An isoleucine projects from a loop of the bacterial small ribosomal subunit protein uS17, a knob of hydrocarbon between an asparagine and a stretch of threonine-rich strands. This is the surface addressed by the antibody Fv examined here. Every structure and every effect on binding described below comes from computation, and none has been measured.

Target sequence: MRTKTGTITSNKMQKTIVISVQTYKRHPKYKKRYMVSKKFYAHSDDPTKFNIGDTITISETKPISKLKHWKVVT

Starting design: VH: QVQLVQSGAEVKKPGSSVKVSCKASGYTFTVYVIHWVRQAPGQGLEWIGVIVTLDGTTAYNQKFKGRATITADKSTSTAYMELSSLRSEDTAVYYCARTTGDEYNEINAMGVWGQGTLVTVSS VL: QIQLTQSPSSLSASVGDRVTITCSASSSVDYIYWYQQKPGKAPKAWIYKTSNLMSGVPSRFSGSGSGTDYTLTISSLQPEDFATYYCQQNDGNYRTFGGGTKVEIK

A model of the two together, with the target as the first chain:
């Protein structure tokens, strides 16, 4: 089971929160790390319990929809 | 050393605007969010809003929605809070605050605070 | 939106006393945060997620509660504990602070 930790950027969708996860990638030529970000869509029975700006952890789950392969860790 | 350094005190007339800056140093600016909180003289703390510094996403206390604008400039590691249509009751110390801990924990407390900026609104 | 009511608004106690501060929410919340503020200073995060002490907070402090009723307790009050304590919640779309409890040392 894979997890991601990131910052909530939306709690306004039905049964869904959006988080932004920042990771470092290494440049193959210069060995310098740089930041990349990606949005993830996580299932929540009550998105209003999660506020924009909070850090949360999500875990991989069977696909609930096209974009929603994650759920909030309980 | 993680630091938030705010702009200096301001005296404003009713109906004008103020823009307070919050310069961050000692950490990667885009990893942590910045909150804004105010405190009127002799009064308690009041949350204004938050910005996700990475992408500019904001959330506001409904009391300030329409009057407060929170922004961030990644190139200078500086957050801003602008409050328009000032009234005397907006006289307060304005704080910026960053969440504490490392970038991967869920503490979510406001653990690093700027020194505060006094904004006085008087005619 | 959720309102937090702190009790008492102020108190005086002697060094060594047990002090209890309450924070009541207008509706159920999952967690409460506590902040300590000394005069002329910015607040300090003190207790997160109801019962977890921030780094450097003395073990005489504790937090507890659930639902609508939360407490901060100081088991043996010390002179450096003179401050105002604020509870804070972040359920729903807002972060809301309580009105504060000022603790004075006799």
């Amino acid at each position: 089971m894979r997890t991601k930790t990131g910052t909530i950027t939306s709690n306004k969708m039905q049964k869904t929160i959006v988080i932004s996860v920042q990771t470092y990638k290494r440049h193959p030529k210069y060995k310098k790390r740089y930041m990349v970000s990606k949005k993830f869509y996580a299932h929540s029975d009550d998105p209003t319990k999660f506020n924009i700006g909070d850090t949360i952890t999500i875990s991989e789950t069977k696909p609930i929809s096209k974009l929603k392969h994650w759920k909030v860790v309980t | 050393q993680v630091q938030l350094v705010q702009s200096g005190a301001e005296v404003k007339k009713p109906g004008s605007s103020v823009k307070v800056s919050c310069k961050a140093s000692g950490y990667t600016f885009t990893v942590y969010v910045i909150h804004w909180v105010r405190q009127a003289p002799g009064q308690g703390l009041e949350w204004i809003g938050v910005i996700v510094t990475l992408d500019g996403t904001t959330a506001y206390n409904q009391k300030f929605k329409g009057r407060a604008t929170i922004t961030a400039d990644k190139s200078t590691s500086t957050a801003y809070m602008e409050l328009s249509s000032l009234r005397s009751e907006d006289t307060a110390v304005y704080y910026c605050a960053r969440t504490t801990g490392d970038e991967y924990n869920e503490i979510n407390a406001m653990g690093v605070w700027g020194q505060g900026t006094l904004v006085t609104v008087s005619s | 939106q959720i309102q937090l009511t702190q009790s008492p608004s102020s108190l005086s106690a002697s060094v060594g006393d047990r002090v209890t501060i309450t924070c009541s929410a207008s509706s159920s919340v999952d967690y409460i945060y506590w902040y300590q503020q000394k005069p002329g200073k910015a607040p300090k995060a003190w207790i997160y997620k109801t019962s977890n002490l921030m780094s450097g907070v003395p073990s005489r402090f504790s937090g507890s509660g659930s639902g609508t009723d939360y407490t901060l307790t100081i088991s043996s009050l010390q002179p450096e504990d003179f401050a105002t304590y604020y509870c804070q919640q972040n359920d729903g779309n807002y972060r809301t602070f309580g009105g504060g409890t000022k603790v004075e040392i006799k």

Numbering is sequential along each chain, with binder residues marked VH or VL. At the start, CDR-H2 lies across target Thr7, Thr9 and Gln22 and reaches the loop isoleucine, Ile52. CDR-H3 follows the target strand from Asp54 to Thr57, while CDR-L3 makes polar contacts with target Asn11, Asn51, Ile52 and Asp54. Each variant is built on, and compared with, the best design so far, called the working design.

VH V52I makes no appreciable difference to the calculation and is not kept. The CDR-H2 valine rests against target Thr7 and Thr9, and isoleucine extends that contact to Ile52 and Gly53. However, VH Thr57 loses target Ile52, and VH Thr30 loses a hydrogen bond to target Gln22, so gains and losses may cancel.

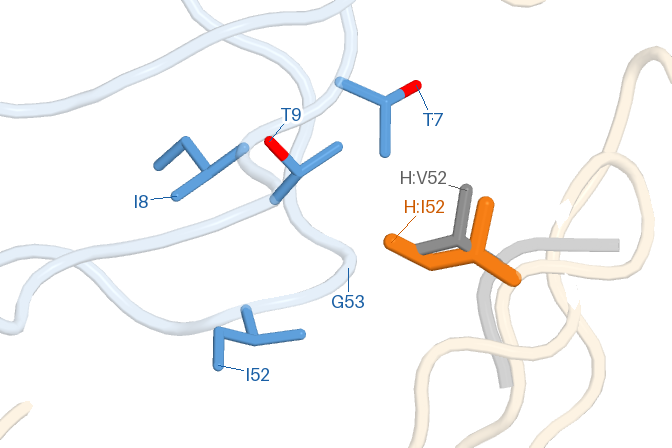
VH V52I, with the old side chain gray, the new one orange, and target residues including Thr7, Thr9 and Ile52 blue. Throughout, dashed lines are the polar contacts of just the one model drawn; only those that persist from model to model count as bonds in the text.

The calculation favors VL D91Y, which becomes the working design. The CDR-L3 aspartate only grazes target Thr48, Lys49 and Asn51. Tyrosine lies against the helical Thr48 and hydrogen-bonds to it, and a backbone bond to Asn51 passes from VL Asn90 to VL Tyr91. Nearby, VL Asn93 gains packing and a hydrogen bond with target Ile52, suggesting that the whole loop sits better.

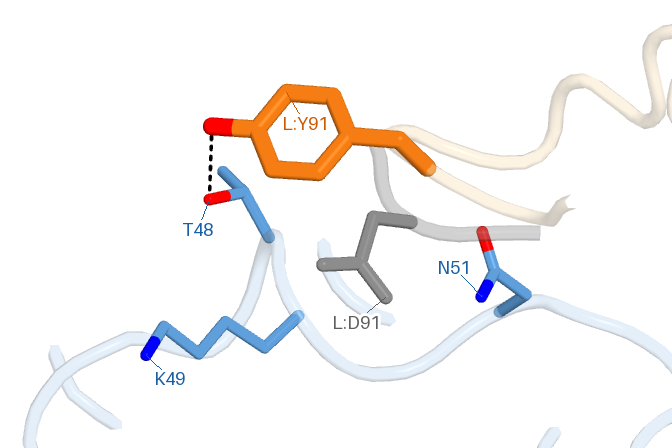
VL D91Y beside target Thr48, Lys49 and Asn51.

VH T57S + VL N93Y is disfavored. In CDR-H2, serine keeps the threonine's contact with target Thr9 but loses Ile52. In CDR-L3, tyrosine spreads over target Asn11, Lys12 and Thr48, giving up the asparagine's hydrogen bonds to Asn11 and the Ile52 backbone. Both mutations withdraw contact from Ile52, and this variant cannot apportion the cost.

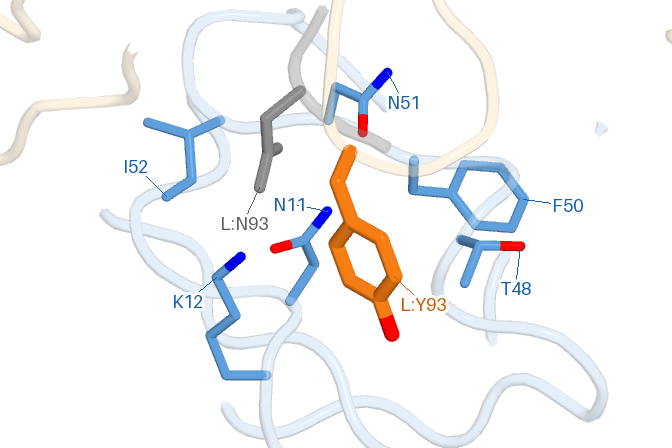
VL N93Y among target Asn11, Lys12, Thr48 and Ile52.

Taken alone, VH T57S is also disfavored by the calculation. Serine retains a hydroxyl but lacks threonine's methyl group, and close contact with target Thr9 and Ile52 fades. Several contacts elsewhere lapse too, including a hydrogen bond from VH Thr30 to target Gln22. The small branch probably helps seat CDR-H2, and threonine stays.

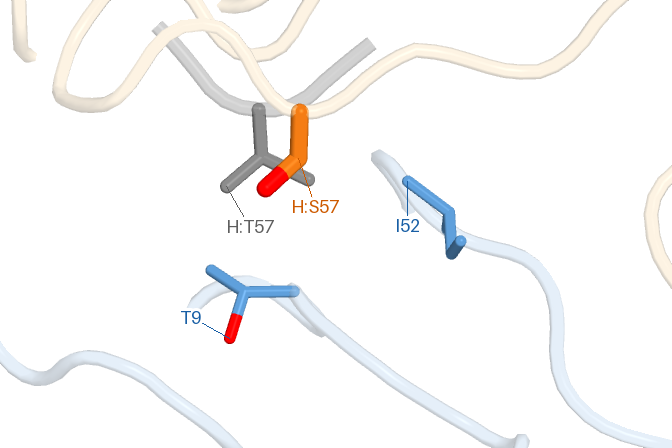
VH T57S facing target Thr9 and Ile52.

VH L54V is favored and carried forward. Leucine at this CDR-H2 position touches target Gln22 and Ser37, whereas valine touches only Gln22. The contacts do not explain the gain, though a shorter hydrocarbon may be easier to accommodate on so polar a patch.

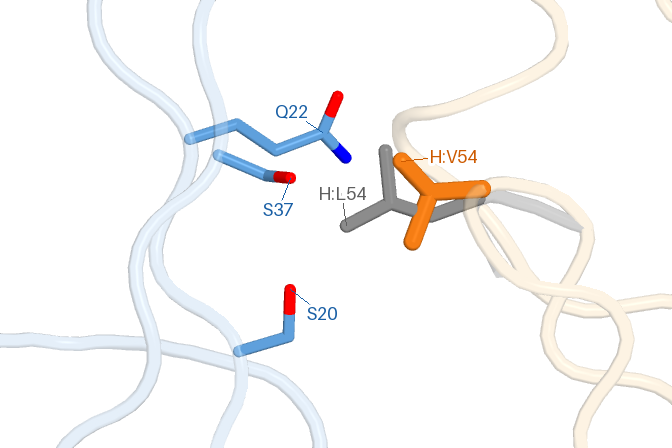
VH L54V near target Ser20, Gln22 and Ser37.

VH E106P + VL Y94T is favored by the calculation, and both mutations enter the working design. In CDR-H3, proline stays against target Thr55 but gives up the glutamate's contact with Ile56 and its hydrogen bonds to Thr57. VL residue 94 only brushes target Asn51, whether tyrosine or threonine. Elsewhere, VH Glu103 replaces VH Tyr104 against target Thr5 and adds a backbone hydrogen bond, while VH Thr28 bonds to target Tyr24. Proline may stiffen a useful loop shape, but neither mutation is tested alone.

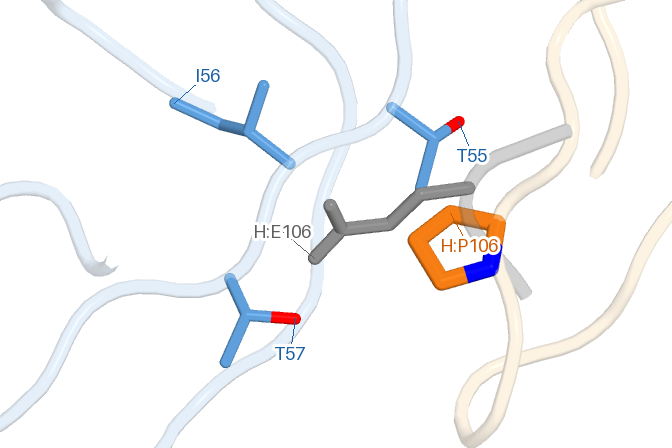
VH E106P alongside target Thr55, Ile56 and Thr57.

The calculation disfavors VL N93P. The asparagine hydrogen-bonds to target Asn11 and the Ile52 backbone, and through its own backbone to Asn51. Proline has neither a side-chain amide nor a backbone NH, and merely skims target Thr48 and Asn51. Its CDR-L3 neighbours pick up other contacts, apparently without making good the loss.

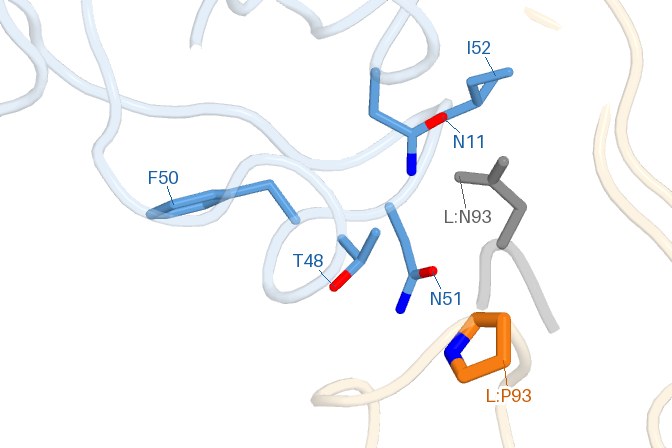
VL N93P with target Asn11, Thr48, Asn51 and Ile52.

VH T57H is disfavored as well. In the current working design the threonine rests on target Thr9, and histidine does the same, so the contacts offer no clear cause. Together with the serine result, this suggests that threonine's compact, branched shape matters.

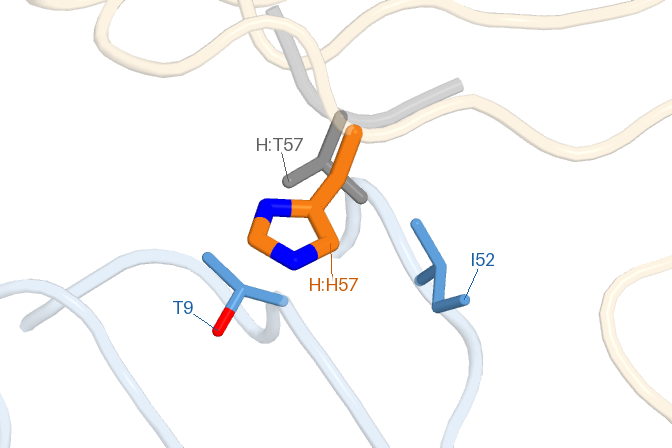
VH T57H next to target Thr9 and Ile52.

VH V52G + T57P is strongly disfavored by the calculation. Glycine loses the valine's contact with target Thr7, while proline still meets Thr9. One mutation loosens the CDR-H2 backbone and the other constrains it, so either could disturb the loop, in addition to the gap left by the valine.

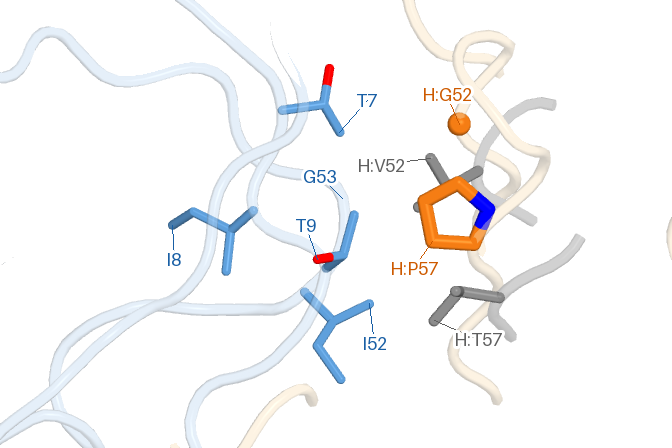
VH V52G + T57P opposite target Thr7, Thr9 and Ile52.

The calculation also strongly disfavors VH N108H. This CDR-H3 asparagine fits against target Asp54 and Thr55 and hydrogen-bonds to the Thr55 backbone. Histidine preserves that bond but loses the packing against Thr55. The bonds from VH Glu103 to target Thr5 and from VL Asn90 to target Asp54 disappear too, as though the bulkier ring unsettles both chains.

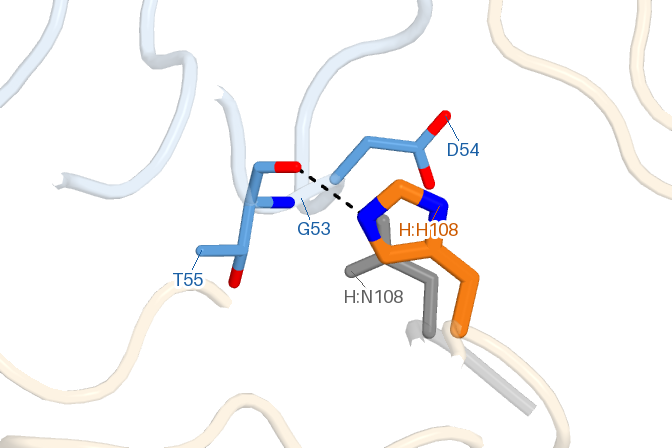
VH N108H against target Gly53, Asp54 and Thr55.

VL N93L is strongly disfavored. Leucine resembles asparagine in size and branching, but its side chain cannot form hydrogen bonds. The links from this position to target Asn11, Asn51 and Ile52 give way to glancing contact with the two asparagines. Filling the space appears to be no substitute for pairing with the target's polar groups.

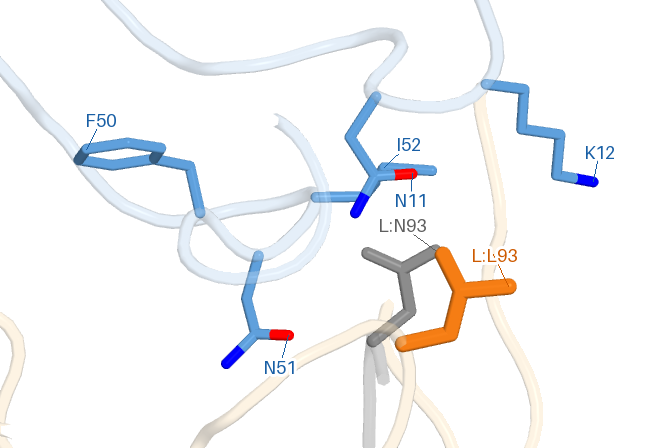
VL N93L near target Asn11, Asn51 and Ile52.

The calculation is essentially indifferent to VH E103L, so glutamate remains. Both residues lie against target Thr5 and hydrogen-bond to it through the CDR-H3 backbone. A main-chain bond can survive a change of side chain, and the negative charge seems to contribute little here.

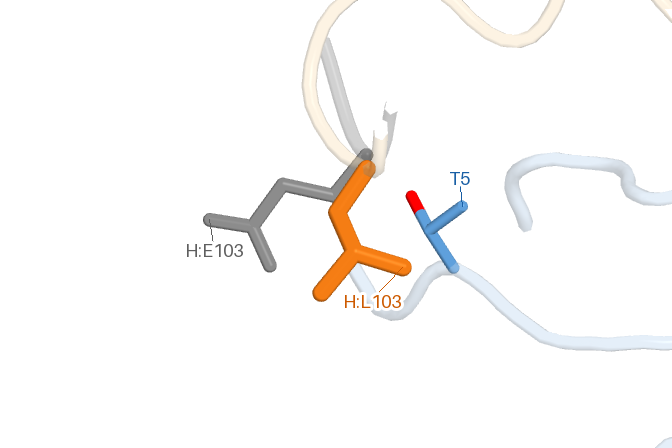
VH E103L beside target Thr5.

VH V52Q is strongly disfavored by the calculation. Where valine now touches only target Thr7, glutamine also reaches Thr9 and hydrogen-bonds to the Ile8 backbone. The added contacts do not account for the result. Plausibly, fitting a longer polar group into this space and stripping away its water costs more than the new bond returns.

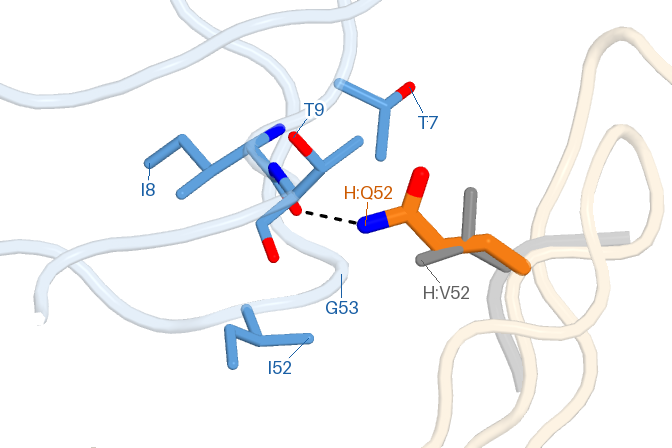
VH V52Q along target Thr7, Ile8 and Thr9.

The calculation disfavors VH D55R. The CDR-H2 aspartate has only marginal contact with target Thr9, whereas arginine reaches out to hydrogen-bond with Ser20 and Ser37. Again the contacts leave the outcome unexplained. Reversing the charge or immobilizing a long side chain may outweigh the new bonds.

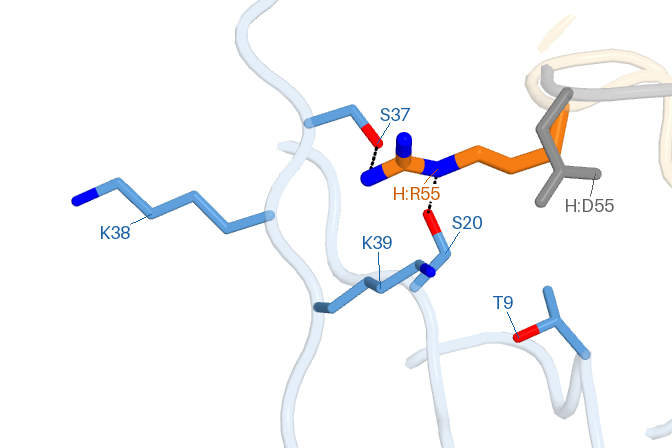
VH D55R with target Thr9, Ser20, Ser37, Lys38 and Lys39.

VH D55Y + VL R95E is strongly disfavored, and the complex cannot be modelled reliably. In the working design, VL Arg95 of CDR-L3 forms a salt bridge with target Asp54 and a hydrogen bond to the Ile52 backbone. Glutamate would bring like charges together, a likely source of trouble, although the tyrosine replacing the lightly engaged VH Asp55 may share the blame.

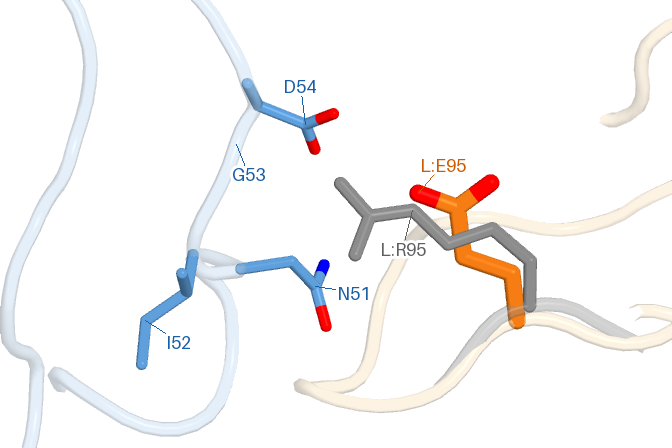
VL R95E, superimposed on the working design's pose, with target Asn51, Ile52 and Asp54.

VH V52D is likewise strongly disfavored by the calculation. No dependable binding geometry emerges, so the aspartate's contacts are unknown. A carboxylate is costly to remove from water, and probably suits poorly the space where valine lies against target Thr7.

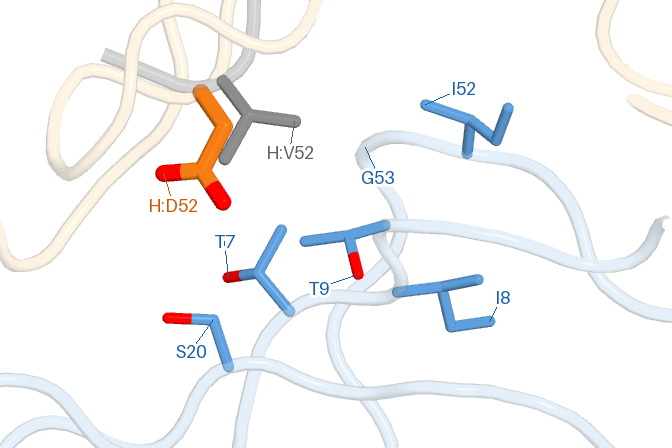
VH V52D shown with target Thr7, Thr9, Ser20 and Ile52.

VH T28Y is neither favored nor disfavored to any clear degree, and threonine is retained. In CDR-H1, a hydrogen bond to target Tyr24 is exchanged for packing between the two tyrosines. The two ways of meeting this residue appear roughly equivalent.

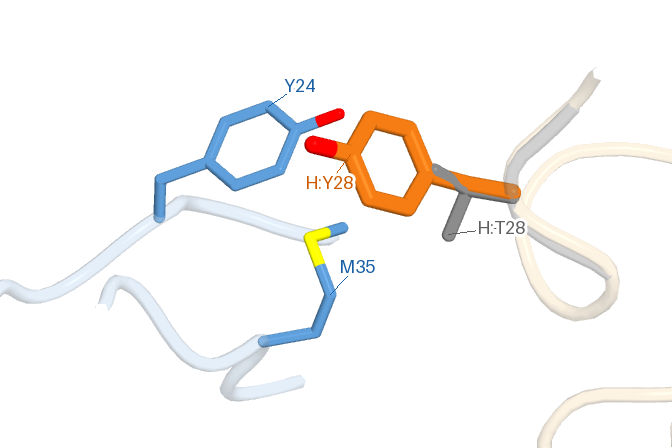
VH T28Y near target Tyr24 and Met35.

The calculation disfavors VL D30E + N93S. In CDR-L1, glutamate keeps the aspartate's charge yet loses its salt bridge to target Lys49. In CDR-L3, serine preserves the bonds to target Asn11 and Asn51 but no longer reaches Ile52. VL Gly92 gains a backbone bond to target Thr48, while VH Asn108 loses its packing against target Thr55. Either change in side-chain length could be responsible.

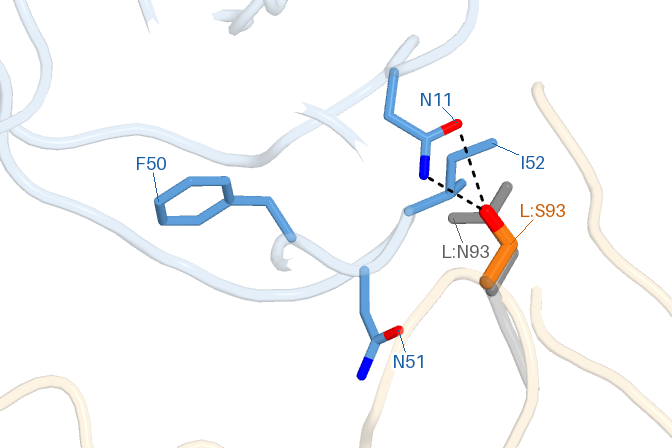
VL N93S beside target Asn11, Asn51 and Ile52.

The best design of the series combines VH L54V + E106P with VL D91Y + Y94T. The calculation strongly favors it over the start, and its interface is predicted with confidence.

Final design: VH: QVQLVQSGAEVKKPGSSVKVSCKASGYTFTVYVIHWVRQAPGQGLEWIGVIVTVDGTTAYNQKFKGRATITADKSTSTAYMELSSLRSEDTAVYYCARTTGDEYNPINAMGVWGQGTLVTVSS VL: QIQLTQSPSSLSASVGDRVTITCSASSSVDYIYWYQQKPGKAPKAWIYKTSNLMSGVPSRFSGSGSGTDYTLTISSLQPEDFATYYCQQNYGNTRTFGGGTKVEIK

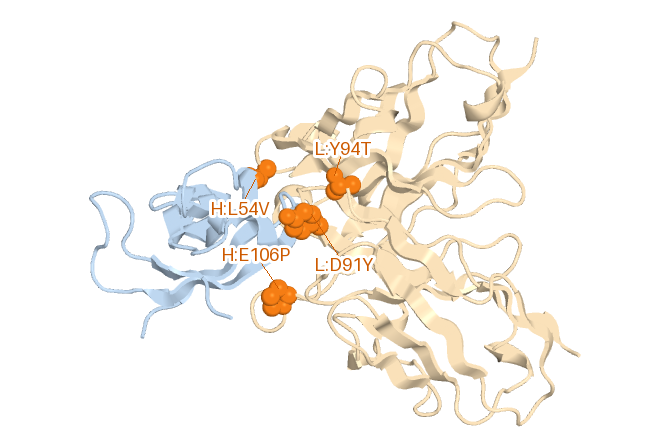
The final complex, with the target pale blue, the binder pale orange, and side chains that differ from the start as orange spheres.

The predictions favor a binder that meets the target segment from Asn51 to Thr55 with precisely placed polar groups. VL Asn93 links target Asn11 to the Ile52 loop, VH Asn108 fits against target Asp54 and Thr55, and VL Arg95 supplies the positive partner for Asp54. Every variant that replaces one of these is disfavored, although the arginine is changed only alongside another mutation. Beside this network, tyrosine is preferred to aspartate at VL 91, and VL Asp30 pairs with target Lys49.

Across the target's strands, predicted binding is best with compact, branched side chains: valine at VH 52, where isoleucine is tolerated, valine at VH 54 and threonine at VH 57. VH Pro106 and VL Thr94 are supported as a pair, while VH 28 and VH 103 each accept a quite different residue. The predictions argue against glutamine or aspartate at VH 52, arginine at VH 55, histidine at VH 57 or VH 108, and nonpolar replacements at VL 93. On this surface, they tend to favor a close fit of size and polarity over a longer side chain that reaches for extra hydrogen bonds.